The surface this nanobody covers combines a helix and a strand on a DUF559 domain-containing protein from Aliivibrio. Hydrophobic side chains from both form a patch, bordered by polar and charged groups.

Target sequence: MTLIYNKSKHKTLRQKLRSEVPTAERVLWNKLRRNQLNVKFRRQYGIGRYVCDFYNAEYKLVIELDGDSHFTPEAENYDAIRNEYMRNLGMSVLRFTNQDIMNNINGVIEFILIHIDQLKSE

Starting nanobody (VHH): QLQLVESGGGLVQAGGSLRLSCTASGSVEYMGWFRQGPGKEREFVAYINVDNGRTYYADSVKGRFTISRDNAKNTLYLQMNSLKSEDTAVYYCAAYDKWSGTGFVWGKGTRVTVSS

In silico complex, binder last:
């Protein structure tokens, strides 16, 4: 499934347009892709009924980016239900805001590496 | 809403020491320090896992800086020894609580200036 998303010509053109106006998701993916952190991440990965922004299977690590449209109580309740579902499957969930990514990407990467190190010890 | 208050910054001569403090208003899972020097991006300094006490340090500060925590006071410390001019920065306390779902929480920062 992931390979289908990555090999389309129309997907490549869309990736070019995104790189001219990068989103937080694209900024983080550029740091995670190609095993750069010595762990493999997949993006837009399905777990049960949900699609996760980024996923590492080795450590069951889910990374979620907080979109600007998720400030209502309904969105917060949905996120809480989603997070509990992931935790019940044994997933570890990290959530970052767009500002975390855009203003502190190097710190986010260091935190992800620290969190993975903790998961190795468990 | 979680809030972080830093203190302890100031002017110090190279080779000197400072101790920074950061008090959190609520429960956190990870606490740490970042810093931002003039014209530079914010960079990691040190972290502590509140639950198990494991510490992590940037290579540039290993052996000189020590992170510690007083769990009863919900207070994080950074002992900075053998300070160098390169350590001049605004130091930010940061916390992360995966249960709150809010991402990183940042303090306002405390300025450290290391003079020659």

The structures and the binding effects drawn from them are all computed, so read them as predictions, not measurements. Residues are numbered sequentially, without an antibody scheme. Every edit is made to the binder, on the best design so far, called the current lead.

The first design is Y30R+Y96G. Y30 rests against target F111 and Q118, while Y96 covers target L94 and F111 and hydrogen-bonds to the R95 backbone. The pair is predicted to be very harmful. No reliable binding pose emerges, plausibly because two rings leave the hydrophobic patch at once. The starting nanobody remains the current lead.

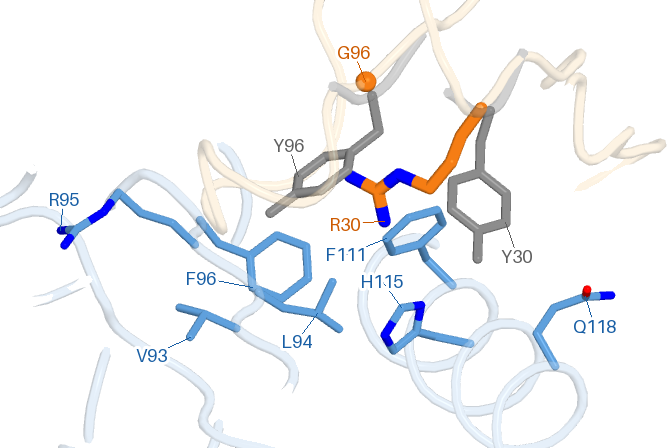
Y30R+Y96G overlaid on the starting pose near target L94, F111 and Q118, with old side chains gray, new ones orange and target residues blue. Only one of the repeated predictions is pictured each time, with dashes for its possible hydrogen bonds; the discussion ignores those that don't recur across predictions.

Next comes W99I+G101I+T102N. W99 lies against target R87, while G101 and T102 graze target R95 and T97, respectively. The modelled interaction gets stronger, and this becomes the current lead. Neither isoleucine holds a contact, but N102 brushes several target residues, including D66, F71 and D79. Binder Y96 now reaches target F96, and binder K98 meets target L94 and H115, so the whole loop may sit better.

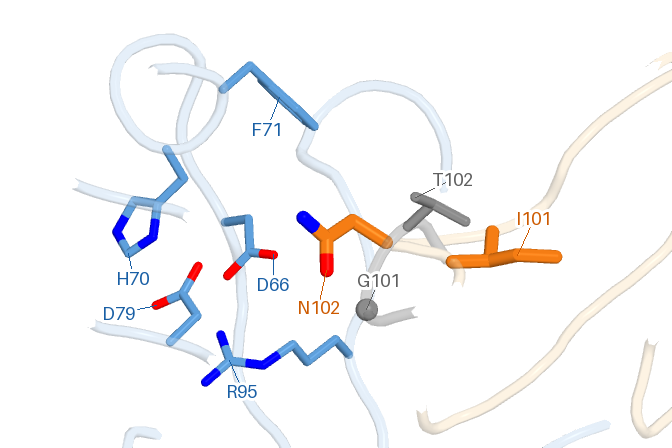
T102N and G101I beside target D66, H70, F71, D79 and R95.

N49V+G103R replaces an asparagine hydrogen-bonded to target Q118 and a glycine paired, backbone to backbone, with target R95. The edits are expected to enhance affinity, and both are kept. V49 packs against target Q118, while R103 only skims target F71, R95 and T97. The benefit may be indirect: binder Y30 gains a hydrogen bond to target H115, and binder R42 and N102 settle against target N104 and R95, respectively.

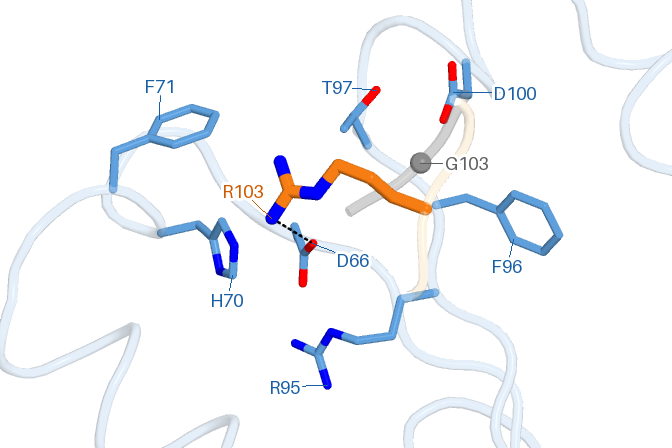
G103R near target F71, R95 and T97.

In Y30I+R54N+N102D+R103D, the outgoing Y30 touches target F111, H115 and Q118, R54 forms a salt bridge with target D117, and N102 and R103 lie by target R95. This is expected to be a much weaker binder and is dropped. Its placement is uncertain, but losing a ring and bringing two acids near target D66 and D79 could both be costly.

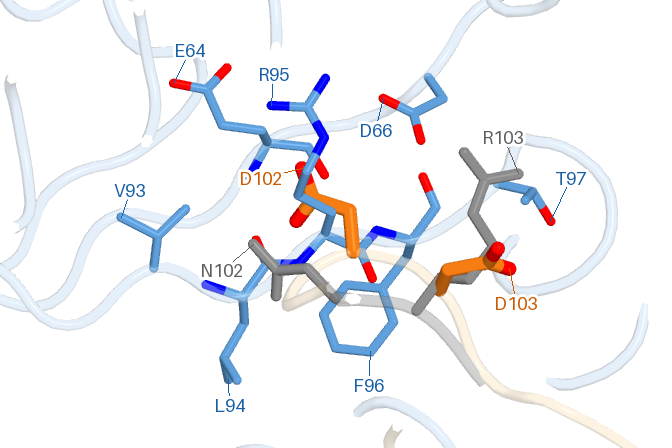
N102D and R103D overlaid on the earlier pose near target E64, D66 and R95.

Y30T+V49A+Y56M+K98Q changes three residues that contact target Q118, plus the lysine lying on target L94 and H115. Y56 also touches target I114 and D117. The modelled interaction gets far weaker, so the current lead stands. T30 still meets target F111, A49 and M56 touch target I114, and Q98 hydrogen-bonds to target S92 and V93. These contacts may be too little to replace two broad aromatic faces.

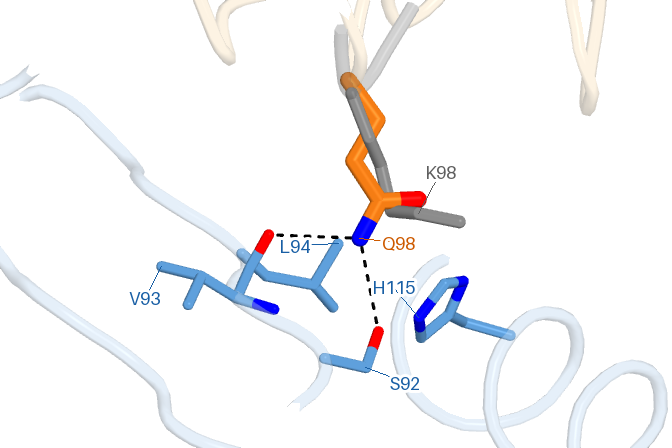
K98Q with target S92, V93, L94 and H115.

R54K+K98L edits the same lysine, along with the arginine that pairs with target D117 and hydrogen-bonds to target S121. The combination is predicted to be helpful and is carried forward. K54 keeps the salt bridge, L98 rests on target H115, and binder N102 gains a hydrogen bond to the target V93 backbone. Leucine may suit the edge of the hydrophobic patch better than a charged side chain, though neither edit is tested alone.

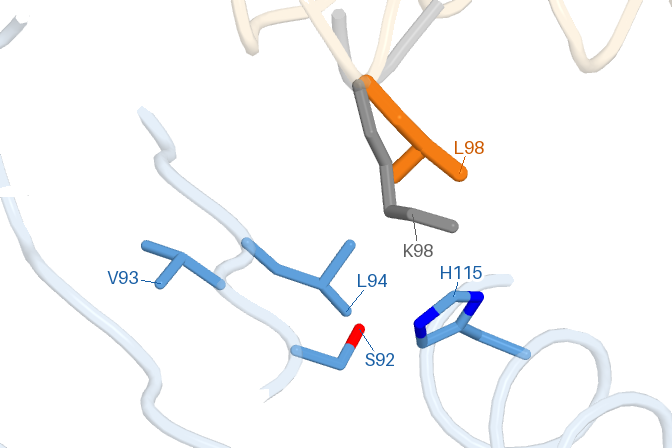
K98L with target S92, V93, L94 and H115.

Y30K+F104L exchanges two rings: Y30 now spans target F111, I114, H115 and Q118, and F104 sits on target F96 and F111. The edits are expected to reduce affinity sharply and are discarded. L104 keeps both partners and K30 keeps most, but binder N52 and Y56 lose their hydrogen bonds to target Q118. Reaching the same neighbors probably does not mean filling the same space.

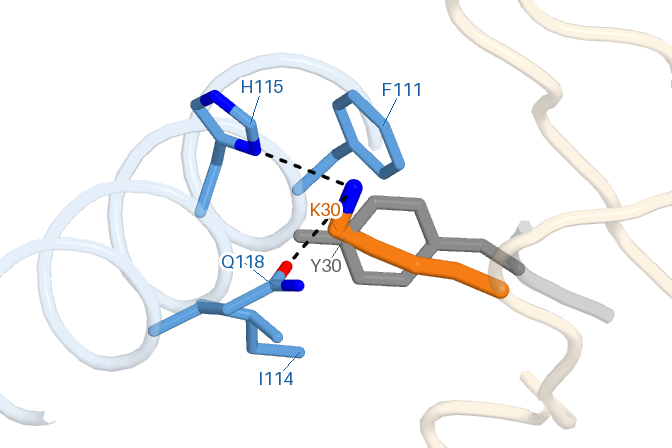
Y30K against target F111, I114, H115 and Q118.

E29D+I99L+I101N alters three residues with no lasting hold on the target. It is predicted to be harmless but no improvement, leaving the current lead in place. L99 and N101 only graze target R87 and R95, respectively, which suggests that little depends on them.

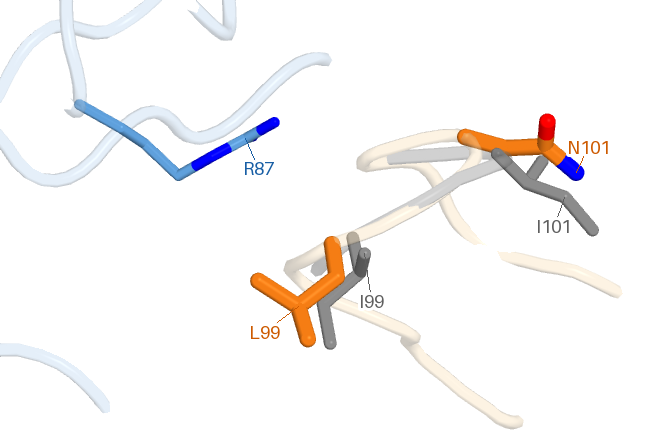
I99L and I101N, shown with target R87.

In Y96N+F104L, both original rings contact target F96 and F111, and Y96 also holds target L94 and the R95 backbone. A far weaker binder is expected, and the design is set aside. L104 retains its packing and adds a backbone hydrogen bond to target R95, but N96 scarcely reaches target F111. A short polar side chain likely leaves the patch poorly covered.

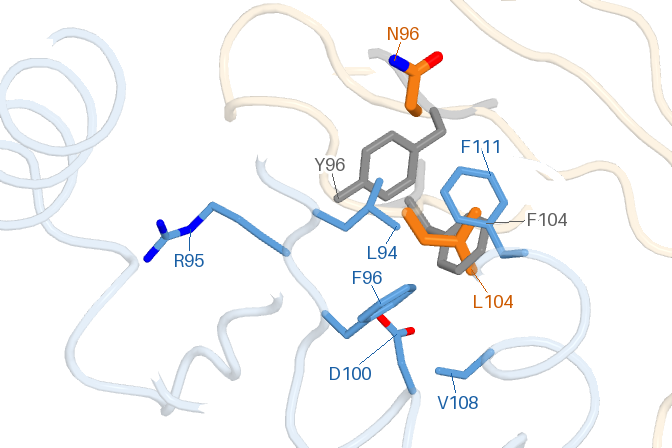
F104L and Y96N among target L94, R95, F96 and F111.

V28T+I99L involves two residues that make no stable contact with the target. The modelled interaction is essentially unchanged, and neither edit is kept. T28 stays clear and L99 again brushes target R87, consistent with both lying at the margin of the site.

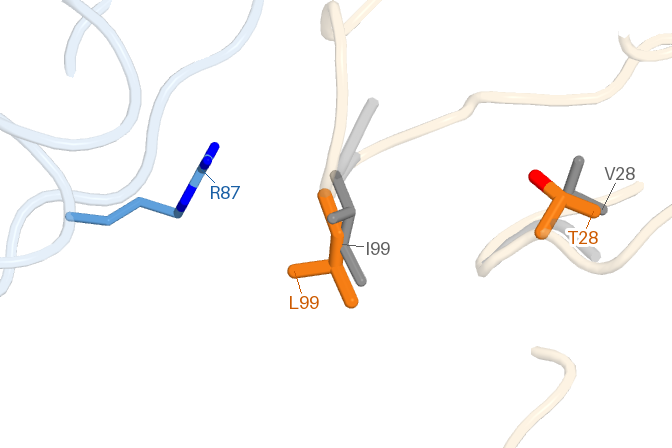
I99L and V28T, shown with target R87.

The next design is V49L+N102R+R103K+F104N. V49 touches target Q118, N102 holds target V93 and R95, R103 meets target F71 and E76, and F104 covers target F96 and F111. Together the edits are predicted to be very harmful, and none is retained. Without a dependable pose the cause is unclear, although making position 104 polar and crowding position 102 are both plausible.

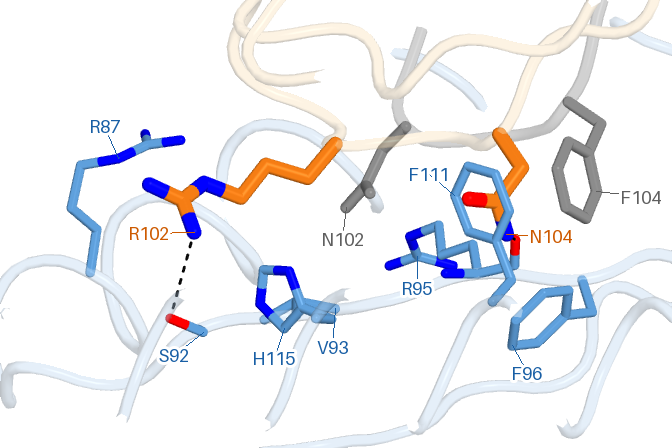
N102R and F104N near target V93, R95, F96 and F111.

Y47F+V49H+Y56V works along the helix, where Y47 contacts target F111 and I114, V49 meets target Q118, and Y56 hydrogen-bonds to target D117 and Q118. Predicted affinity stays about level, so the current lead is unchanged. F47 and H49 keep their partners, while V56 touches only target I114. Neither tyrosine hydroxyl appears essential.

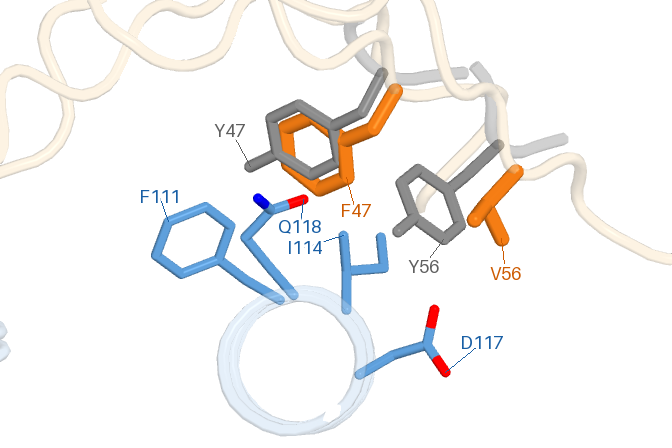
Y47F and Y56V along target F111, I114, D117 and Q118.

Y56K+Y96L removes one tyrosine from target I114, D117 and Q118 and another from target L94, R95, F96 and F111. The modelled interaction gets much weaker, and the pair is dropped. K56 finds a salt bridge with target E110, and L96 still touches target L94 and F111. Since position 56 has just tolerated losing its ring, the ring at binder position 96 is the likelier loss, though the new charge could also matter.

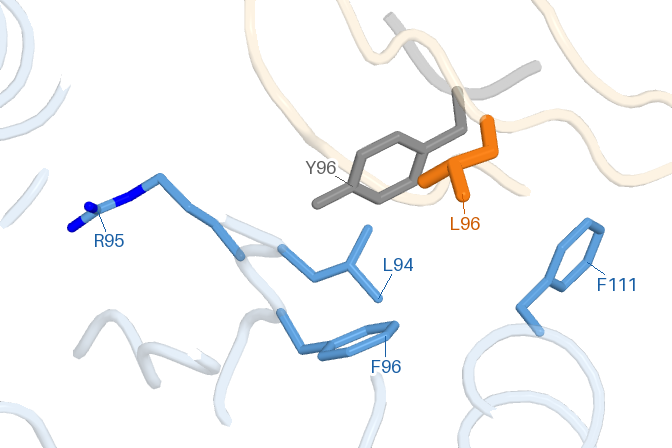
Y96L beside target L94, R95, F96 and F111.

E29D+V49N shortens an acid with no steady contact and returns the valine on target Q118 to asparagine. This is expected to leave affinity much as it is, and it is not adopted. N49 regains its hydrogen bond to target Q118 as binder Y56 loses its own. That hints that valine was not the main source of the earlier N49V+G103R gain.

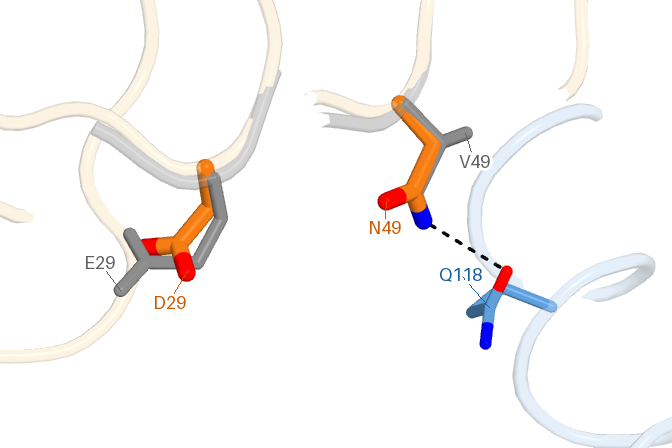
V49N and E29D, shown with target Q118.

V28S+E29D+D51G+Y96F changes three residues without steady contacts, plus the tyrosine that covers target L94, F96 and F111 and bonds to the R95 backbone. The design is expected to be a stronger binder and becomes the current lead. Binder F96 stays on target L94 and F111 without the hydrogen bond. Binder R103 gains a salt bridge to target D66 and packs against target R95, despite their like charges. The ring seems to matter more than its hydroxyl, but no single edit can take the credit.

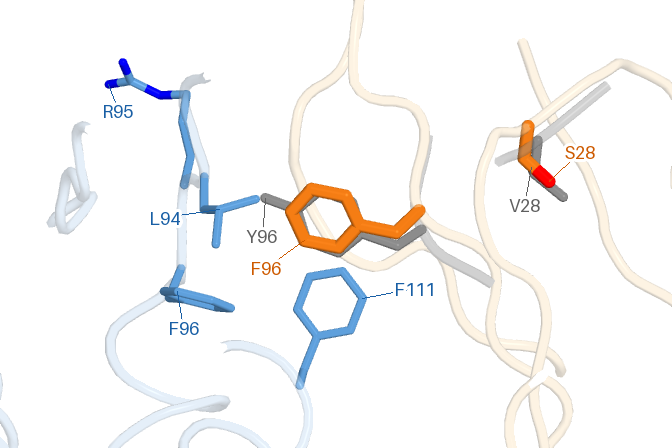
Y96F and V28S, shown with target L94, R95, F96 and F111.

Y56L+I99G replaces the tyrosine on target I114, D117 and Q118 and an isoleucine whose backbone now hydrogen-bonds to target R87. The edits are predicted to be harmless, with no gain to carry forward. G99 makes no steady contact, while L56 lies on target E110 and I114. New contacts from binder Y47 to target G107 and E110 may offset the lost bonds.

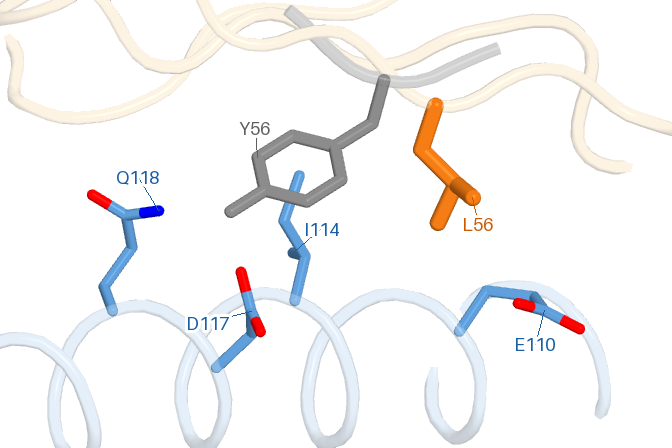
Y56L along target E110, I114, D117 and Q118.

In Y30R+F96P, the outgoing Y30 contacts target F111, H115 and Q118, and binder F96 contacts target L94 and F111. The pair is expected to reduce affinity greatly and is rejected. No trustworthy pose results. Two rings again leave target F111, a likely cause, and proline may also distort the loop.

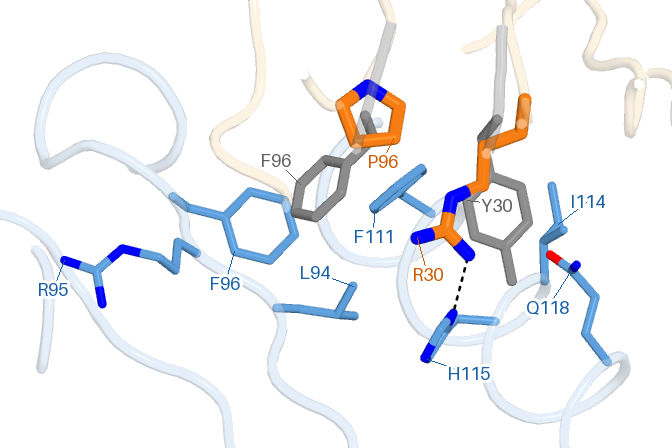
Y30R+F96P near target L94, F111, H115 and Q118.

The best design overall is the one produced by V28S+E29D+D51G+Y96F, which also inherits N49V+R54K+K98L+W99I+G101I+T102N+G103R. Its interface is modelled with confidence, and it is expected to be a far stronger binder than the starting nanobody.

Its sequence: QLQLVESGGGLVQAGGSLRLSCTASGSSDYMGWFRQGPGKEREFVAYIVVGNGKTYYADSVKGRFTISRDNAKNTLYLQMNSLKSEDTAVYYCAAFDLISINRFVWGKGTRVTVSS

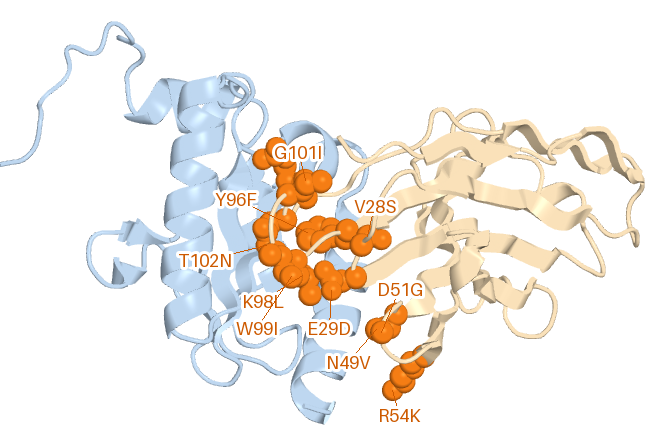
The whole final complex, with the target pale blue, the binder pale orange and side chains that differ from the start as orange spheres.

Above all, the predictions favor aromatic rings around target F111: tyrosine at binder position 30, phenylalanine or tyrosine at 96, and phenylalanine at 104. Every design that gives up one of these rings fares far worse, although each carries other edits too. Binder position 47 shares this patch and accepts either tyrosine or phenylalanine.

Around that core, the favored binder has leucine at 98 against target H115, asparagine at 102 bonding to the target strand, arginine at 103 near target D66 and D79, and a positive side chain at 54 facing target D117. Binder positions 28, 29, 49, 56, 99 and 101 are more forgiving. The predictions argue against acids at binder positions 102 and 103, tentatively, and most consistently against trading the core rings for small, aliphatic, polar or charged side chains.